User: The target is the HTH hxlR-type domain-containing protein from Segatella buccae.

Target sequence: MVTAPNLSKCPIRNVLSRICRPDTLWVLHLLEAHGEATLHDFGKWMEGVSYEDMENAVRSLAEDRIIGLDTRGKYSLTDTGRSFLPPMRALEKWCEKQIEE

Starting minibinder: PSTVEKFLSLLEESGLSSRKKRQFRLTFAAQIAFTRHFEKQLGKPVPEQEIREAFRDNIADYGLSDEDKELFWELFLEILGDEELFEELLEHI

Computed backbone of the complex, before any changes:
């Protein structure tokens, strides 16, 4: 049976330790909502998060291949990242609340 | 009281700021959601030790006592194993 290749190559503990953080979840939500984004876009949208913290969240997701960077400097969800949308949607109320505050 | 009610009470009495309590609720629920997702993808349980180590990492910086960390872990495991409890938890995110 074919399984998710990125899960078999990456310890699940490490992924869980990285993607369950508020800044990381916000990046994933924005990519679901907008399809693609540059670092400038994230910086504009993620009010209240320092540029360093936003950039670290984006880099962490890219290093784990949950998101990918194209030649235009735009990030988007990989197939692995798209597989995380069901648990992300369960958390979507939190993301909306962060925007309001 | 349900396990979710115990979780909310423990969190309310933790001494965390309102911002930290919201962050903790999100992180706590997110780890359950993603753990369940990975178990579905794998077709088998994620080993408990991997879940525990990730949990410790995720809550390391909240300043909680060791006793509270262990109580939250026990609540985490109970909610992880019970879909109705997890659905109840999501109503409070």
């Amino acid at each position: 049976m074919v399984t998710a290749p990125n899960l078999s190559k990456c310890p699940i503990r490490n992924v869980l330790s990285r993607i369950c953080r508020p800044d990381t979840l916000w990046v994933l939500h924005l990519l679901e909502a907008h399809g693609e984004a540059t670092l400038h876009d994230f910086g504009k949208w993620m009010e209240g998060v320092s540029y360093e913290d936003m950039e670290n969240a984006v880099r962490s997701l890219a290093e784990d291949r949950i998101i990918g960077l194209d030649t235009r400097g735009k990030y988007s969800l990989t197939d692995t990242g798209r597989s995380f949308l069901p648990p992300m949607r369960a958390l979507e109320k939190w993301c909306e609340k962060q925007i309001e505050e | 009281p349900s396990t979710v009610e115990k979780f909310l009470s423990l969190l309310e009495e933790s001494g965390l700021s309102s911002r930290k309590k919201r962050q903790f609720r999100l992180t706590f629920a997110a780890q359950i959601a993603f753990t369940r997702h990975f178990e579905k993808q794998l077709g088998k349980p994620v080993p408990e030790q991997e879940i525990r180590e990730a949990f410790r990492d995720n809550i390391a910086d909240y300043g909680l006592s060791d006793e509270d960390k262990e109580l939250f872990w026990e609540l985490f495991l109970e909610i992880l194993g019970d879909e109705e409890l997890f659905e109840e938890l999501l109503e409070h995110i």

All structures and binding outcomes here are computed predictions, not measurements.

Suppose F38Q is introduced into the binder. What happens to its predicted binding?

Model: It probably weakens greatly. F38, in helix 2, nestles among the target's L7, I12, V15, L16 and F84. Polar glutamine likely suits this greasy patch poorly, and the design cannot be placed reliably.

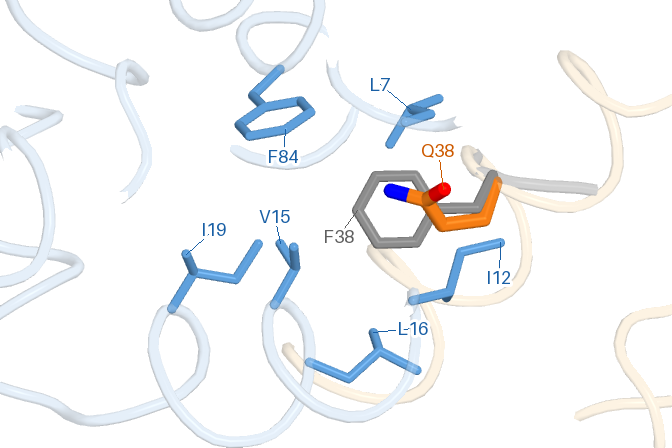
F38Q overlaid on the parent's pose, with the old side chain gray, the new orange, and target residues including I12, L16 and F84 blue. The close-ups each come from a single predicted structure, whose polar contacts are dashed; only those that persist from model to model count as bonds in the text.

User: Does T27Q retain, exceed or fall short of the parent's modelled binding?

Model: It is predicted to fall short. T27, in helix 2, touches target C20 and hydrogen-bonds to its backbone. Glutamine may be too long for that bond, though its placement is uncertain.

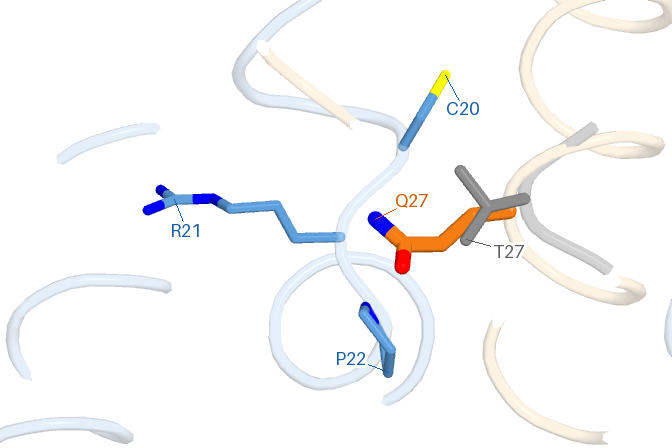
T27Q beside target C20, R21 and P22.

User: Is binding expected to be better with T27S and F38R?

Model: No, it is predicted to be worse, with no dependable pose. Serine keeps the hydroxyl but drops a methyl near target C20, while arginine brings charge to the hydrophobic patch. Either could be responsible.

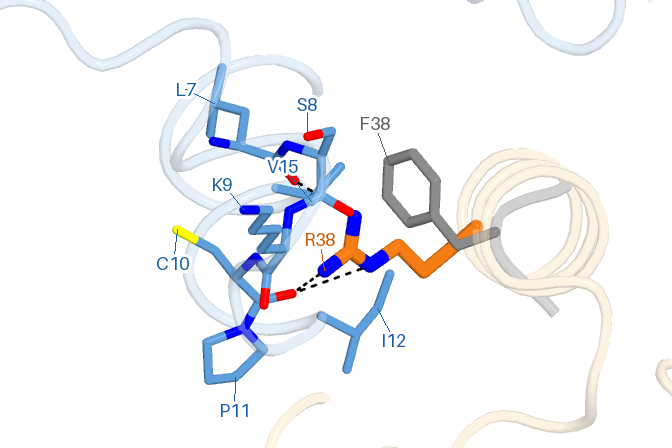
F38R with target L7, I12 and V15.

User: Suppose A54V is introduced. What happens?

Model: Binding is expected to weaken. A54, in helix 3, lies against target R13 and L16. Branched valine may crowd them, though the resulting arrangement is unclear.

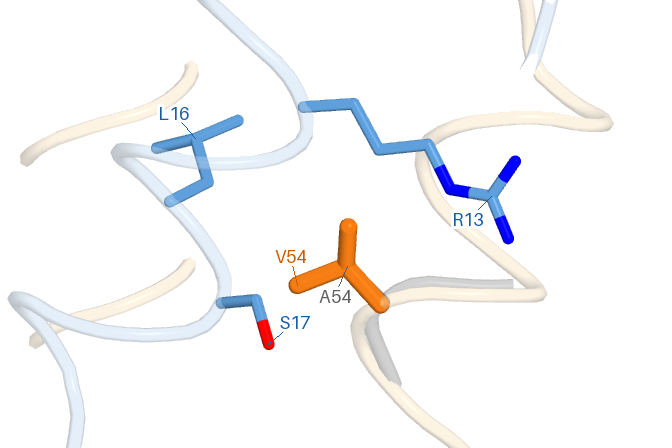
A54V near target R13, L16 and S17.

User: How does A54W compare with the parent?

Model: Its predicted binding falls short, again without a trustworthy pose. Both larger side chains lose to alanine, suggesting little room beside target R13 and L16.

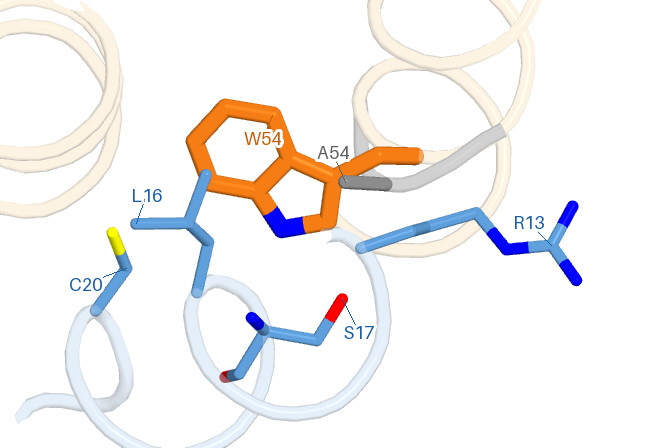
A54W with target R13, L16, S17 and C20.

User: Is the design with V46W predicted to bind better?

Model: No, likely worse. V46 reaches target I12 from a binder loop. Tryptophan may be too bulky for this small hydrophobic contact, but where it settles is unresolved.

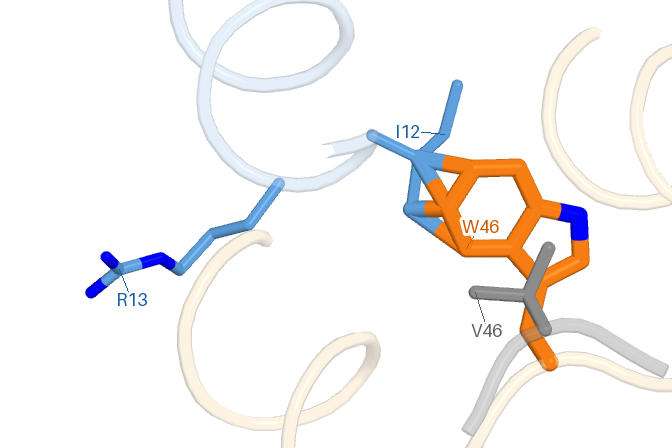
V46W beside target I12 and R13.

User: Suppose L26V and D57G come together. What follows?

Model: Predicted binding weakens. In helix 2, L26 meets target P22, L25 and W94. In helix 3, D57 forms a salt bridge with target R13 and a backbone hydrogen bond to R21. Valine has less reach, and glycine removes the charge and may loosen the helix. The pose is uncertain, and neither change is isolated.

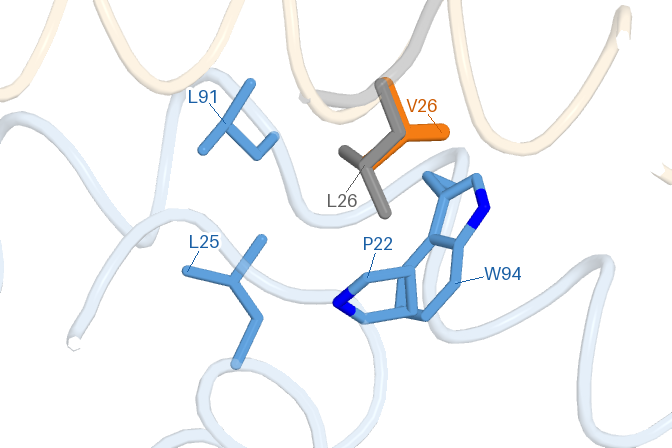
L26V overlaid on the parent's pose, with target P22, L25 and W94.

User: Does E50D retain, exceed or fall short of the parent's computed binding?

Model: It is predicted to exceed it by far, and this design becomes the parent. Both side chains contact target R13 from helix 3. The shorter aspartate may hold its charge more favorably, but the contacts don't explain so large a gain.

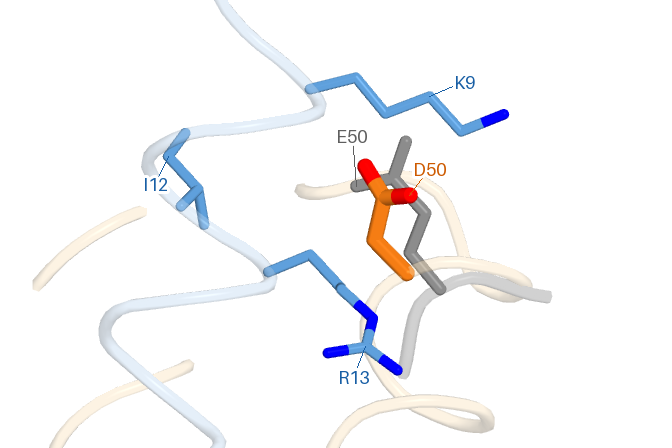
E50D with target K9, I12 and R13.

User: Is modelled binding better with Q31Y?

Model: No, it is predicted to be far worse. Q31, in helix 2, rests against target C20. A rigid aromatic ring may not fit there, and no reliable arrangement emerges.

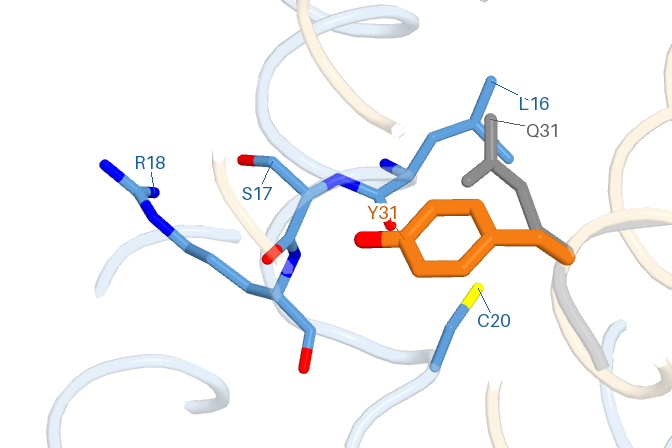
Q31Y overlaid on the parent's pose, near target L16, S17 and C20.

User: Suppose the change is Q31M. What happens?

Model: Binding is expected to improve, making this the parent. Methionine keeps the contact with target C20, and its flexible, nonpolar chain plausibly suits cysteine better. Elsewhere, binder D57 gains a hydrogen bond to target S17, while binder N58 loses one to target R21.

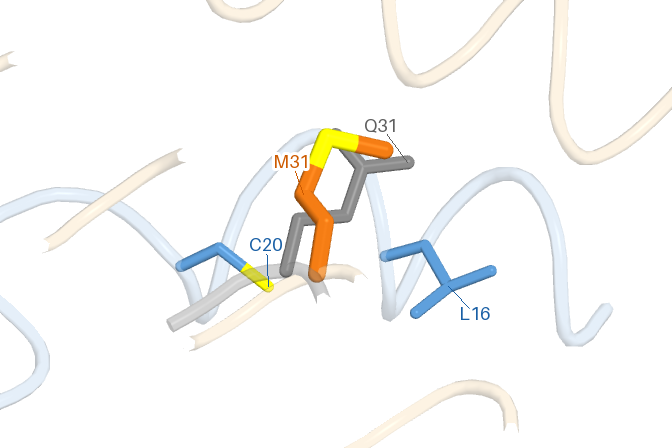
Q31M beside target L16 and C20.

User: How does D57P with E91P compare with the parent?

Model: It falls far short in predicted binding, with no settled pose. Proline removes the side chain that pairs with target R13 and hydrogen-bonds to S17. Binder E91, in helix 5, only grazes target K97, but proline could distort either helix.

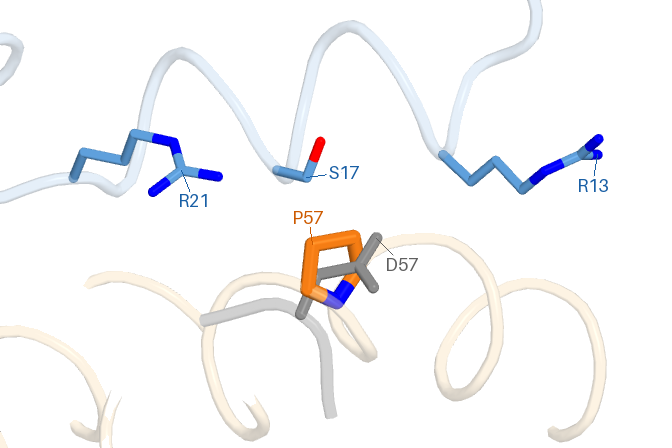
D57P with target R13, S17 and R21.

User: Do A30V and A54Y give better computed binding?

Model: No, the prediction is far worse. A30, in helix 2, touches target C20, and A54 touches target L16. Enlarging either alanine could push the surfaces apart, although the new geometry is uncertain.

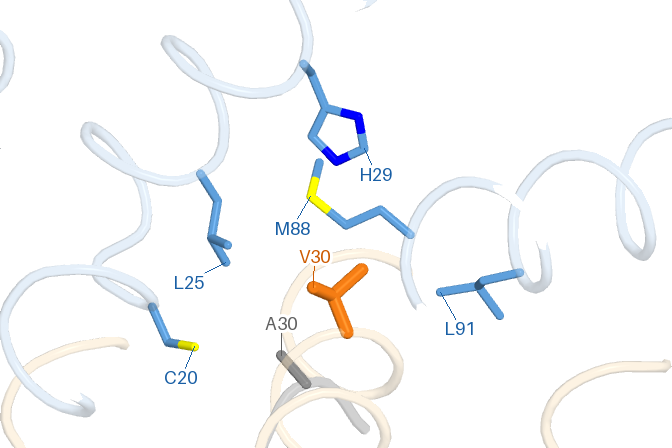
A30V among target C20, L25, M88 and L91.

User: Suppose Q23R and I93L are introduced. What happens?

Model: Predicted binding improves, and both changes pass into the parent. In helix 2, arginine keeps glutamine's contact with target P22 and adds a salt bridge to target D23. At the binder's tail, leucine meets target W94 as isoleucine does. Binder N58 also regains its hydrogen bond to target R21. The charge pair is a plausible contributor, but its effect isn't isolated.

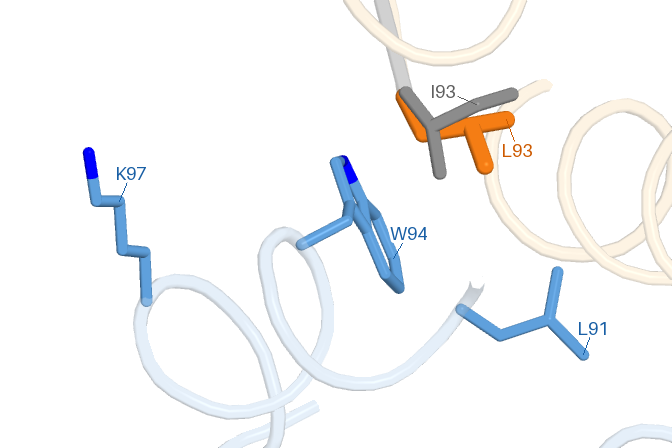
I93L near target L91, W94 and K97.

User: Does H37N with N58S retain, exceed or fall short of the parent's predicted binding?

Model: It is expected to fall far short. H37, in helix 2, hydrogen-bonds to the target's S83 backbone and touches F84 and P87. N58, in helix 3, bonds to the target's L16 backbone and to R21. Shorter replacements may not span those gaps, and the design cannot be positioned with confidence.

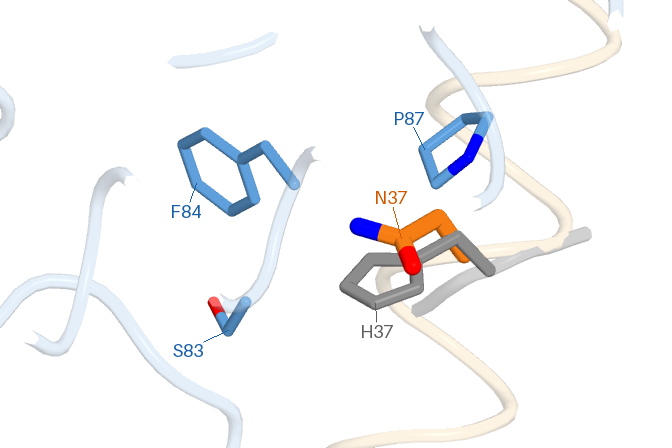
H37N overlaid on the parent's pose, with target S83, F84 and P87.

User: Is predicted binding better with F34L and L93T?

Model: No, it is modelled as far worse. F34, in helix 2, sits among target I19, C20, L25, F84, P87 and M88, of which leucine keeps only I19 and P87. Binder T93 still meets target W94, but binder N58 loses its bond to target R21. An underfilled pocket is a likely cause, though threonine may contribute.

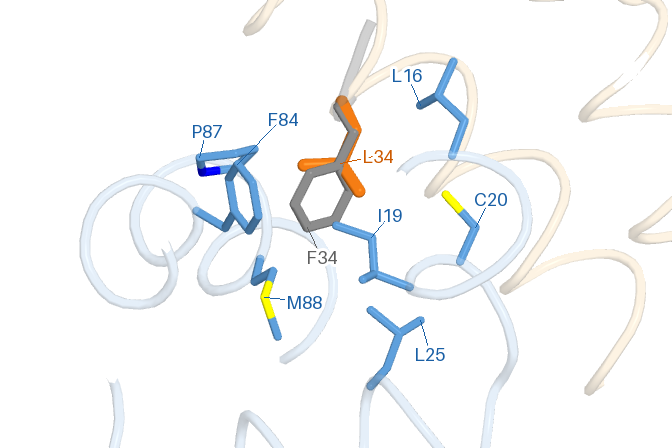
F34L among target I19, L25, F84, P87 and M88.

User: Suppose F34S is introduced. What happens?

Model: Binding is expected to weaken sharply. Serine merely brushes target L16, I19, C20 and P86, and a new hydrogen bond from binder Q41 to the target's S83 backbone does not compensate. This lone change suggests that the ring's hydrophobic bulk matters.

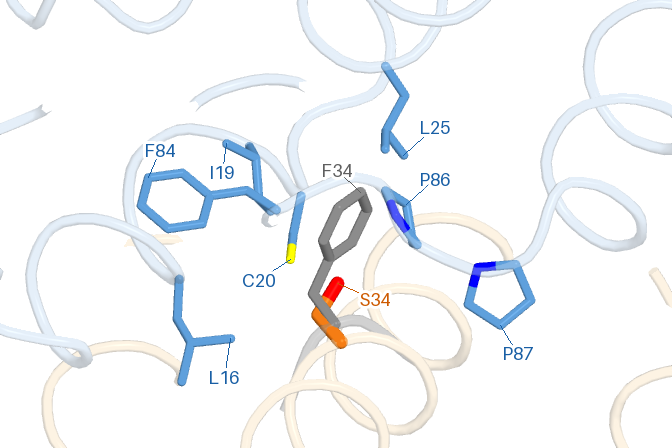
F34S with target L16, I19, C20 and P86.

User: How does T27K with D50E compare with the parent?

Model: Its predicted binding falls far short. Lysine loses threonine's hydrogen bond to the target's C20 backbone. In this parent, D50 lies against target C10 and R13, whereas glutamate only skims I12 and R13. Binder L42 also loses contact with target I12. Reversing the earlier E50D gain probably hurts, and lysine may too.

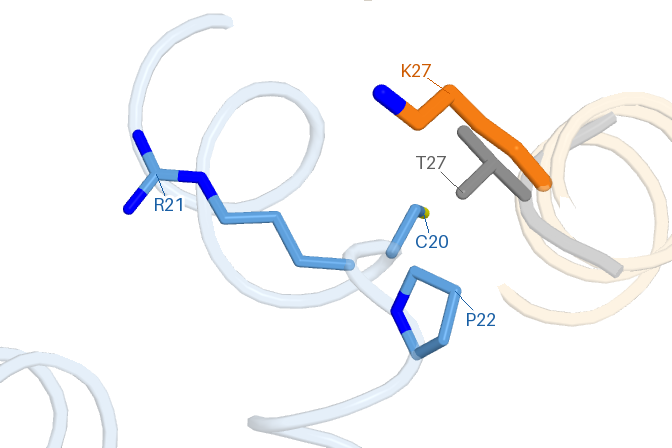
T27K beside target C20, R21 and P22.

User: Is binding expected to be better with F34L and L93I?

Model: No, it is predicted to be far worse. Leucine keeps target I19, F84, P87 and M88 but loses C20 and L25, while isoleucine scarcely reaches target W94. The changes aren't separated, though every design lacking F34 fares much worse.

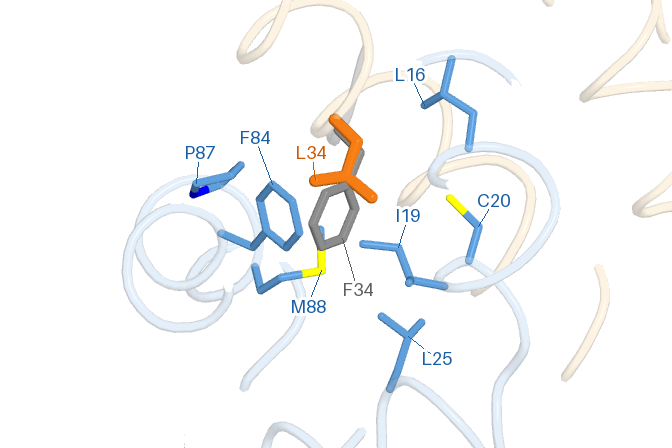
F34L with target I19, C20, L25, F84 and M88.

User: Which design is best overall, and what does this target want?

Model: The best carries Q23R, Q31M, E50D and I93L. It has a confidently modelled interface and is predicted to bind far better than the start.

Final sequence: PSTVEKFLSLLEESGLSSRKKRRFRLTFAAMIAFTRHFEKQLGKPVPEQDIREAFRDNIADYGLSDEDKELFWELFLEILGDEELFEELLEHL

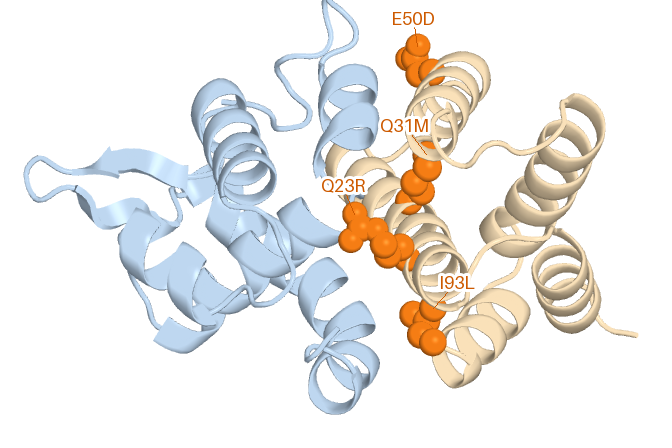
The final complex, with the target pale blue, the binder pale orange and side chains that differ from the start as orange spheres.

The predictions favor a hydrophobic center on binder helix 2, with phenylalanines at 34 and 38 covering the target's surface around I12, L16, I19 and F84. Around target C20, they favor hydrogen-bonding threonine at 27, flexible methionine at 31 and probably a small residue at 30. Alanine at 54 and valine at 46 are preferred to the larger residues tried.

Around that center, they favor aspartate at 50, beside target R13. Support for binder R23 opposite target D23, leucines at 26 and 93 against target W94, and the hydrogen bonds of binder H37, D57 and N58 comes only from paired changes, so it is less certain.

They argue against smaller or polar residues at 34 and 38, long side chains at 27, tyrosine at 31, added bulk at 46 or 54, and probably proline or glycine within the helices.